The target, a gammaproteobacterial spore coat protein U/FanG domain-containing protein: MDKNMKKTLTALALGSTLMSTAVITSAAELTDSFDVLLNLQSSCTLDSTTDLDFGDQTDADVVAGNIDAANSVTVTCSNGADFTIGLTNGANFGDGPVATERAMKSANASYVSYQIFQDSGRTTAWTDTDDVAFNGTGASQNIDIYGRIPAQTPTIDAADTFNATGLALTDTVTVTLTY

The starting design, a 68-residue minibinder: DDEGIDTITMNVSYGDDPRDRFRISINVNLKGLSPAERAKTLADALAFMRRVREKKLRRLRRRRARRQ

Predicted complex (target, then binder):
């Protein structure tokens, strides 16, 4: 950058003056750049689930309460990936003896209420408003889910056959994986 | 339900901006359910998926607002 650039040209003298033209050359370094970009995304798969099975229980056992069981959800997520697991409240929420809880149902609408918790101590409920956070390991990992039948009087419909062979009660909980 | 569909799997990506993109995977278990129970279970799962999506979108919008 030449600070001496003048905007006014003086008229050339037409006399016999020999003018030496000095050629000033400078090597200009032209540089430019480009960005290198990556949007690195995690990946996850929801591989499988096991059933939450409270097994064989008598009505006296259910009246006494605190029957515990557990199951797992198996996921494979990129190492260090953030993900959440959500659970529905099931198909029979509020229909059982404990009106604020999930419920298992028979074909003729007998009910037993049950709970799902986030922790093995069963102090933090897992409802459909809870998206529980985890981190991926890069390998298959189990997410444990903790169930409990609280003390209650089961609702047994007169249309059900309730004998020592047992009465099947079921519910369906749907799992989401958000990543 | 020996001859019915046992499981429906959905994997959905949300977000036009790669910085705010997220994915929801859901497996809907229909095994052993009557036709009426299948319909209800699927409808409930789809409604739940919409709620999960909306909650995540609200969090992402708040995060973007704080960055501005």
């Amino acid at each position: 950058m030449d600070k001496n650039m003048k905007k006014t040209l003086t008229a050339l003298a037409l006399g016999s003056t020999l003018m030496s033209t000095a050629v000033i050359t400078s090597a200009a370094e032209l540089t430019d750049s480009f960005d290198v970009l990556l949007n690195l995304q995690s990946s996850c798969t929801l591989d499988s689930t096991t059933d939450l099975d409270f097994g064989d229980q008598t009505d006296a056992d259910v009246v006494a309460g605190n029957i515990d069981a557990a199951n797992s959800v198996t996921v494979t997520c990129s190492n260090g990936a953030d993900f959440t697991i959500g659970l529905t409240n099931g198909a029979n929420f509020g229909d059982g003896p404990v009106a604020t809880e999930r419920a298992m149902k028979s074909a003729n609408a007998s009910y037993v209420s049950y709970q799902i918790f986030q922790d093995s101590g069963r102090t933090t409920a897992w409802t459909d408003t809870d998206d529980v956070a985890f981190n991926g390991t890069g390998a298959s990992q189990n997410i444990d889910i903790y169930g409990r039948i609280p003390a209650q009087t089961p609702t047994i419909d007169a249309a059900d056959t309730f004998n020592a062979t047992g009465l099947a009660l079921t519910d369906t909980v749907t799992v989401t994986l958000t990543y | 339900d020996d001859e019915g569909i046992d499981t429906i799997t959905m994997n959905v990506s949300y977000g036009d901006d790669p910085r705010d993109r997220f994915r929801i995977s859901i497996n809907v278990n229909l095994k052993g359910l009557s036709p009426a129970e299948r319909a209800k279970t699927l409808a409930d799962a789809l409604a739940f998926m919409r709620r999960v999506r909306e909650k995540k979108l609200r969090r992402l919008r708040r995060r973007r607002a704080r960055r501005q």

The site centers on a target strand running from Val175 to Tyr179, which pairs backbone to backbone with the binder's second strand. On one side lie the target's Leu46, Leu177 and Tyr179. On the other, the binder's helix covers a threonine-rich surface and reaches the target's Asp128 and Asp131.

None of these binders has been made or tested; all structures and outcomes are computed. Each round edits the working design, the best one so far.

## Round 1: S25I

Problem: True or false: S25I, in the binder's second strand, strengthens predicted binding.

Solution: True, and by a large margin. Serine offers only a backbone hydrogen bond to target Leu177. Isoleucine keeps it and nestles against the target's Thr45, Leu46, Leu177 and Tyr179, probably burying a largely hydrophobic patch. Binder Asn27 trades its contact with target Leu46 for a backbone bond to Val175, and binder Arg59 gains a salt bridge to target Asp131. S25I is kept.

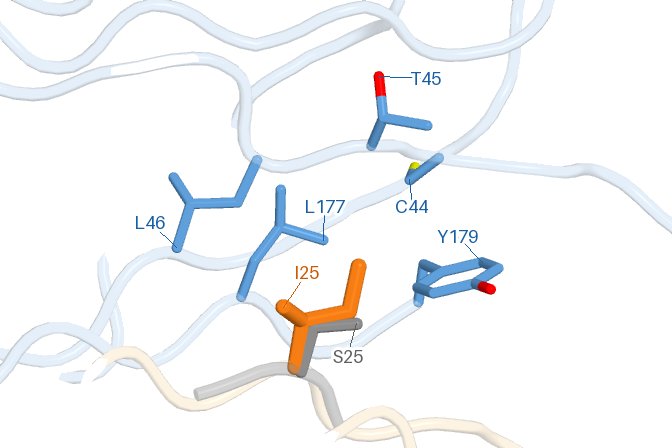
S25I beside target Leu46, Leu177 and Tyr179, with the old side chain gray, the new one orange and target residues blue. In every panel, a dashed line is a polar contact in that particular model; the text counts only contacts that most of the models share.

## Round 2: K40W

Problem: Does K40W, in the helix, leave the target more firmly bound in the prediction?

Solution: No, far less firmly. The lysine only grazes target Ala91 in the working design, and the tryptophan variant cannot be reliably placed on the target. That faint contact doesn't explain so large a loss. Lysine stays.

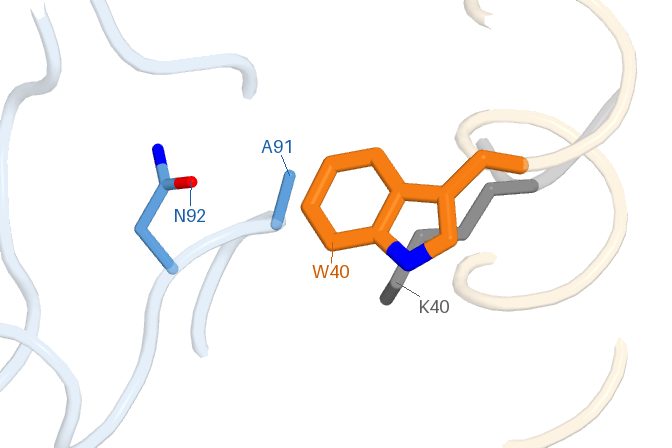
K40W overlaid on the earlier pose, near target Ala91 and Asn92.

## Round 3: N11D, I24V, L33R, V52A

Problem: Which way do N11D, I24V, L33R and V52A together shift predicted affinity?

Solution: Sharply downward, with no dependable binding pose. In the working design, binder Asn11 hydrogen-bonds to target Tyr179, and binder Ile24 rests on target Thr176 and Thr178. The other two positions touch lightly. Shrinking binder residues 24 and 52 may loosen the cover over those threonines, but no single edit can be blamed. All are dropped.

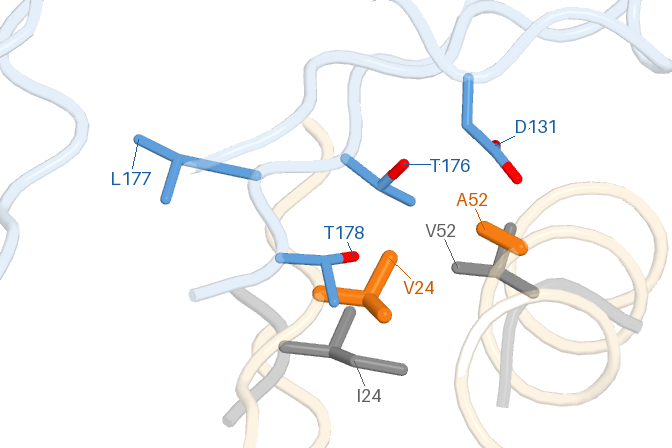
I24V and V52A overlaid on the earlier pose, near target Asp131, Thr176 and Thr178.

## Round 4: K55R

Problem: If we swap in K55R on the helix, does the modelled binder hold on any differently?

Solution: Yes, it holds on better. Both residues form a salt bridge with target Asp131, but arginine hydrogen-bonds to the target backbone at Asp128 instead of Thr129, while leaning against Thr129. Its broad charged tip may span this acidic patch more comfortably. K55R is kept.

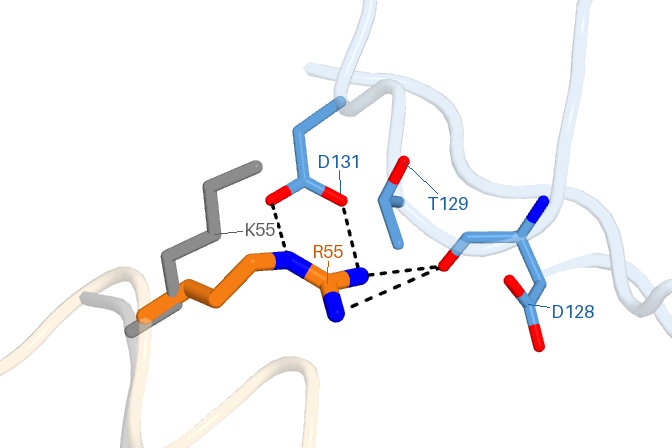
K55R with target Asp128, Thr129 and Asp131.

## Round 5: V28I

Problem: Is V28I, in the second strand, tolerated without loss of predicted affinity?

Solution: Yes, with essentially no change. Either side chain just brushes target Thr174, so the extra carbon seems to find little to bury. The working design retains valine.

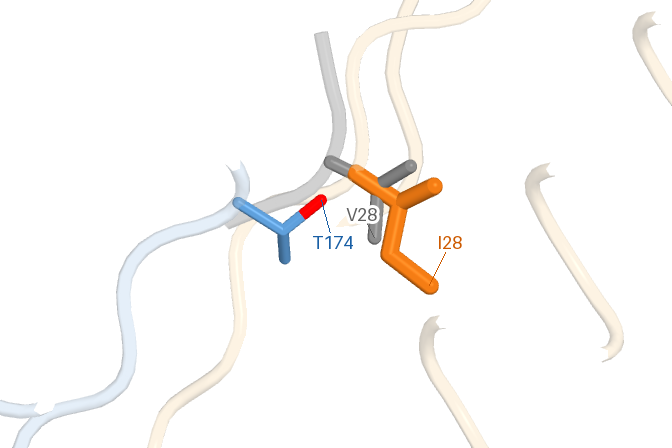
V28I beside target Thr174.

## Round 6: F22W

Problem: True or false: F22W, in the second strand, improves computed binding.

Solution: False; it stays about the same. Phenylalanine skims target Thr178 and Tyr179. Tryptophan sits more fully against Thr178, and the backbone of binder Pro18 gains a hydrogen bond to target Gln41. These added contacts bring no clear benefit, so phenylalanine remains.

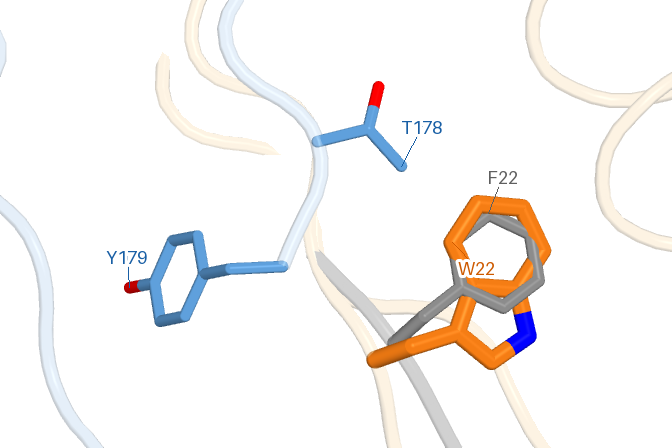
F22W with target Thr178 and Tyr179.

## Round 7: I24H

Problem: Is I24H, in the second strand, expected to grip the target more firmly than the working design?

Solution: No, much less firmly. Isoleucine covers target Thr176 and Thr178, whereas histidine engages only Thr178, albeit with a hydrogen bond. The bonds from binder Asn11 to target Tyr179 and from binder Asn27 to target Val175 also vanish. A polar ring seems a poor substitute for a branched hydrocarbon here, and the edit is discarded.

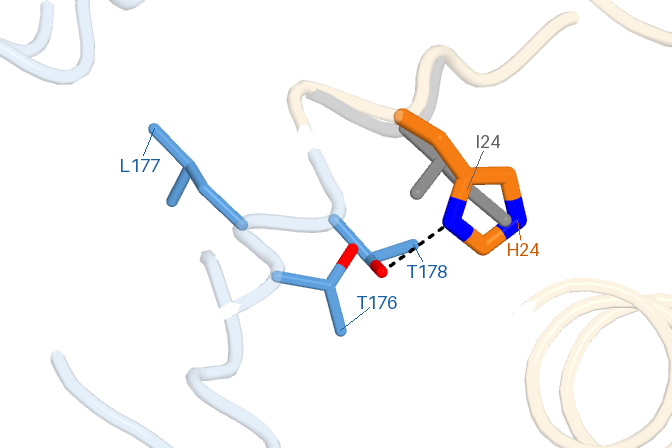
I24H with target Thr176, Leu177 and Thr178.

## Round 8: A45V

Problem: Predict the direction in which A45V, in the helix, moves affinity.

Solution: Downward; computed affinity drops. Both residues lie against target Thr174, but with valine the binder loses hydrogen bonds from Asn11 and Asn27, along with its contact with target Thr45. The added bulk may nudge the binder out of alignment. Alanine stays.

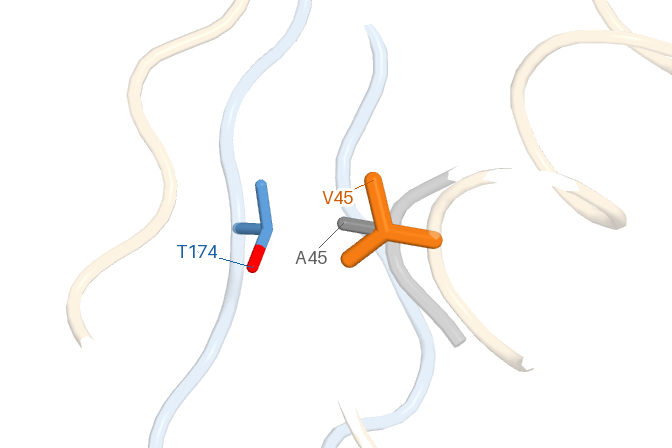
A45V beside target Thr174.

## Round 9: I25Q

Problem: With I25Q swapped into the second strand, does the predicted hold change?

Solution: Yes, it weakens. Glutamine preserves the backbone bond to target Leu177 but gives up contact with Thr45, Leu46 and Tyr179. Binder Asn27 also loses its bond to target Val175. Serine and glutamine both trail isoleucine, suggesting that this spot rewards a hydrophobic side chain. Isoleucine remains.

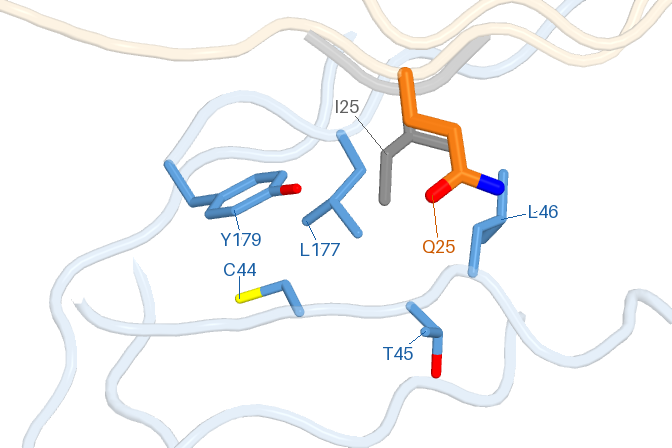
I25Q with target Thr45, Leu46, Leu177 and Tyr179.

## Round 10: N11Y, N29D, V52F, R55M

Problem: Can the binder take N11Y, N29D, V52F and R55M without losing predicted affinity?

Solution: No, the loss is large, and no trustworthy pose emerges. Methionine cannot reproduce binder Arg55's salt bridge to target Asp131, and phenylalanine may crowd a spot where valine lightly meets target Asp131, Thr176 and Thr178. Binder Asn11, which bonds to target Tyr179, changes too, so the cause is unresolved. None is kept.

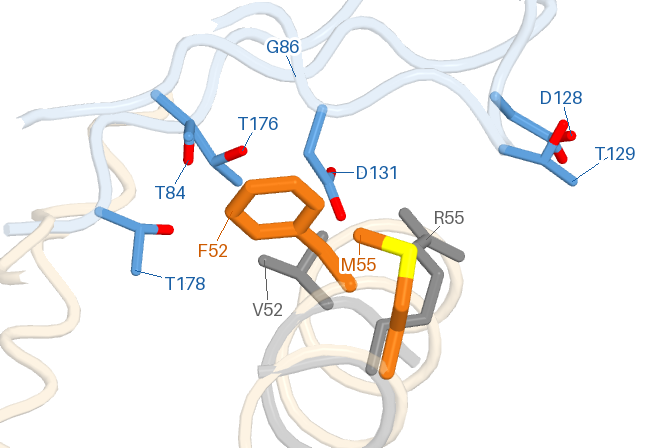
R55M and V52F overlaid on the earlier pose, near target Asp128, Asp131, Thr176 and Thr178.

## Round 11: Y14L, I26A, N27R, V28I

Problem: Do Y14L, I26A, N27R and V28I leave the modelled target bound more firmly?

Solution: Yes, more firmly. Binder Arg27 keeps asparagine's backbone bond to target Val175, stretches along Leu46 and Ser48, and hydrogen-bonds to the Asp47 backbone. Meanwhile, binder Ala26 makes less contact with target Thr174 and Thr176 than isoleucine does, and some contacts elsewhere disappear, including binder Asn11's hydrogen bond.

Binder loop position 14 has no lasting contact either way, and V28I alone is neutral. N27R is therefore a plausible contributor, though no variant isolates it. All four edits carry forward.

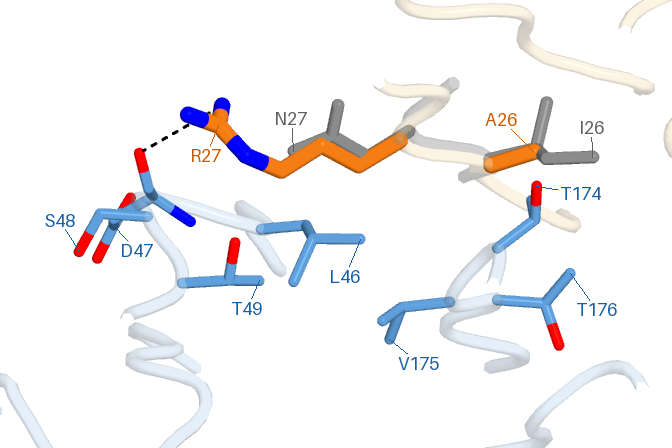
N27R and I26A with target Leu46, Asp47, Ser48 and Thr174 through Thr176.

## Round 12: L33T

Problem: In which direction does L33T, in a binder loop, shift expected affinity?

Solution: Downward. Leucine makes glancing contact with target Thr172, and threonine has no consistent partner. So small a difference doesn't readily explain the drop. Leucine stays.

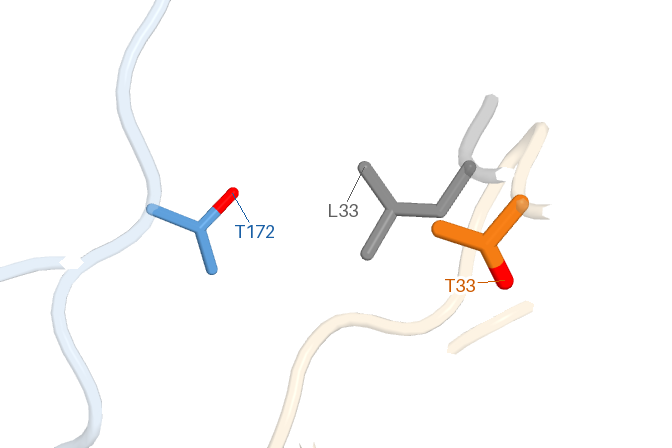
L33T near target Thr172.

## Round 13: R23I, I24L, R27W, K40L

Problem: If we bring in R23I, I24L, R27W and K40L, is the predicted grip any different?

Solution: Yes, it loosens. Backbone pairing survives at binder positions 23 and 27, and the tryptophan lies along target Leu46 through Ser48. However, binder Leu24 misses target Thr178, binder Ile25 loses target Leu46 and Tyr179, and binder Leu40 no longer brushes target Ala91. Poorer packing mid-strand may be responsible, though the edits can't be separated. The set is dropped.

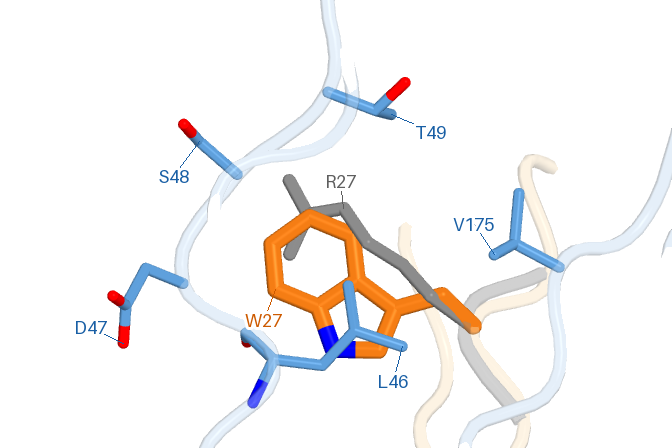
R27W with target Leu46, Asp47, Ser48 and Val175.

## Round 14: R23S, R27I, F48R, V52L

Problem: Are R23S, R27I, F48R and V52L tolerated together?

Solution: No, predicted affinity falls steeply, and the pose changes. Binder residue 27 now pairs with target Leu177 rather than Val175, and binder residue 23 loses its backbone bond to target Tyr179, suggesting the strand has slipped. On the helix, arginine makes hydrogen bonds and a salt bridge to target Asp131, but it replaces a ring that spreads over the target's Gly86, Leu87, Thr88, Asp128 and Thr176. Which edit drives the shift is unknown, and none carries forward.

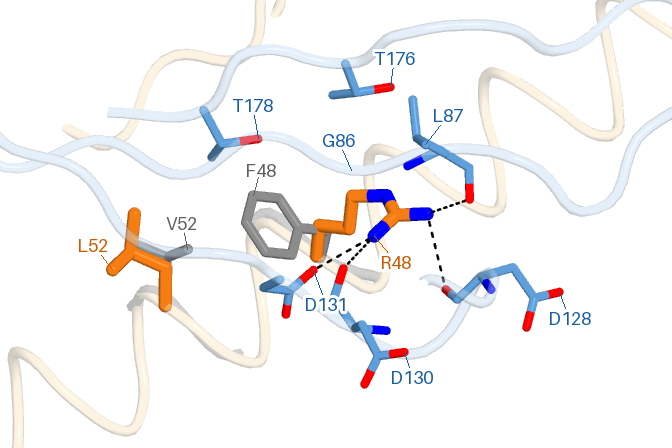
F48R and V52L near target Gly86, Asp131, Thr176 and Thr178, with the old binder overlaid on the new pose.

## Round 15: N29K

Problem: True or false: N29K, in the second strand, strengthens predicted binding.

Solution: False; it gets weaker. Asparagine only just reaches target Thr172, and lysine instead grazes target Asp51. These marginal contacts leave the loss unexplained. Asparagine stays.

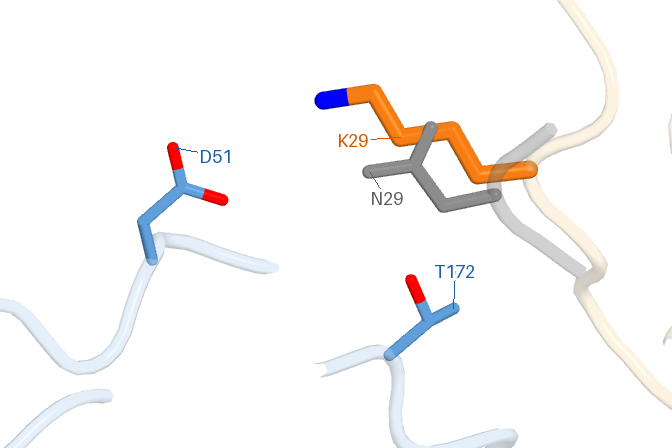
N29K with target Asp51 and Thr172.

## What this target wants

The best design comes from round 11 and carries Y14L, S25I, I26A, N27R, V28I and K55R. It is predicted to bind far better than the start, with a confidently modelled interface.

Its sequence: DDEGIDTITMNVSLGDDPRDRFRIIARINLKGLSPAERAKTLADALAFMRRVRERKLRRLRRRRARRQ

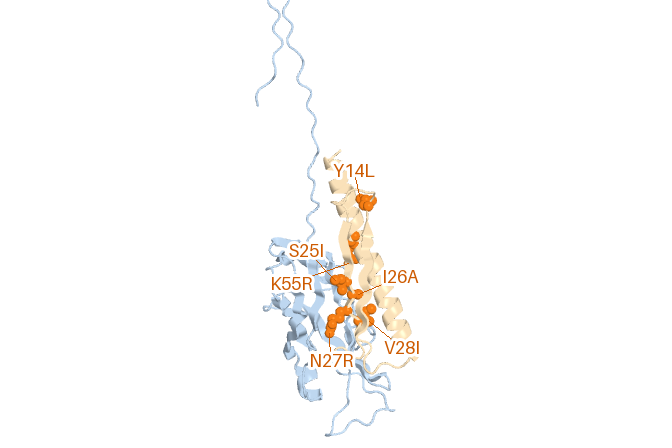
The final complex, with the target pale blue, the binder pale orange and side chains that differ from the start as orange spheres.

The predictions favor a binder strand whose positions 23, 25 and 27 pair with the backbones of target Tyr179, Leu177 and Val175. Along that strand, they favor isoleucine at 25 for the hydrophobic patch and isoleucine at 24 over the threonines. Arginine at 27, reaching target Leu46 through Ser48, is supported only as part of a group.

On the binder's helix, the best-predicted arrangement has a small alanine at 45, an aromatic ring at 48, and arginines at 51, 55 and 59 facing target Asp128 and Asp131.

The predictions disfavor polar side chains at binder positions 24 and 25, extra bulk at 45, tryptophan at 40, threonine at 33 and lysine at 29. They also suggest that a new hydrogen bond is a poor trade if the strand pairing suffers for it.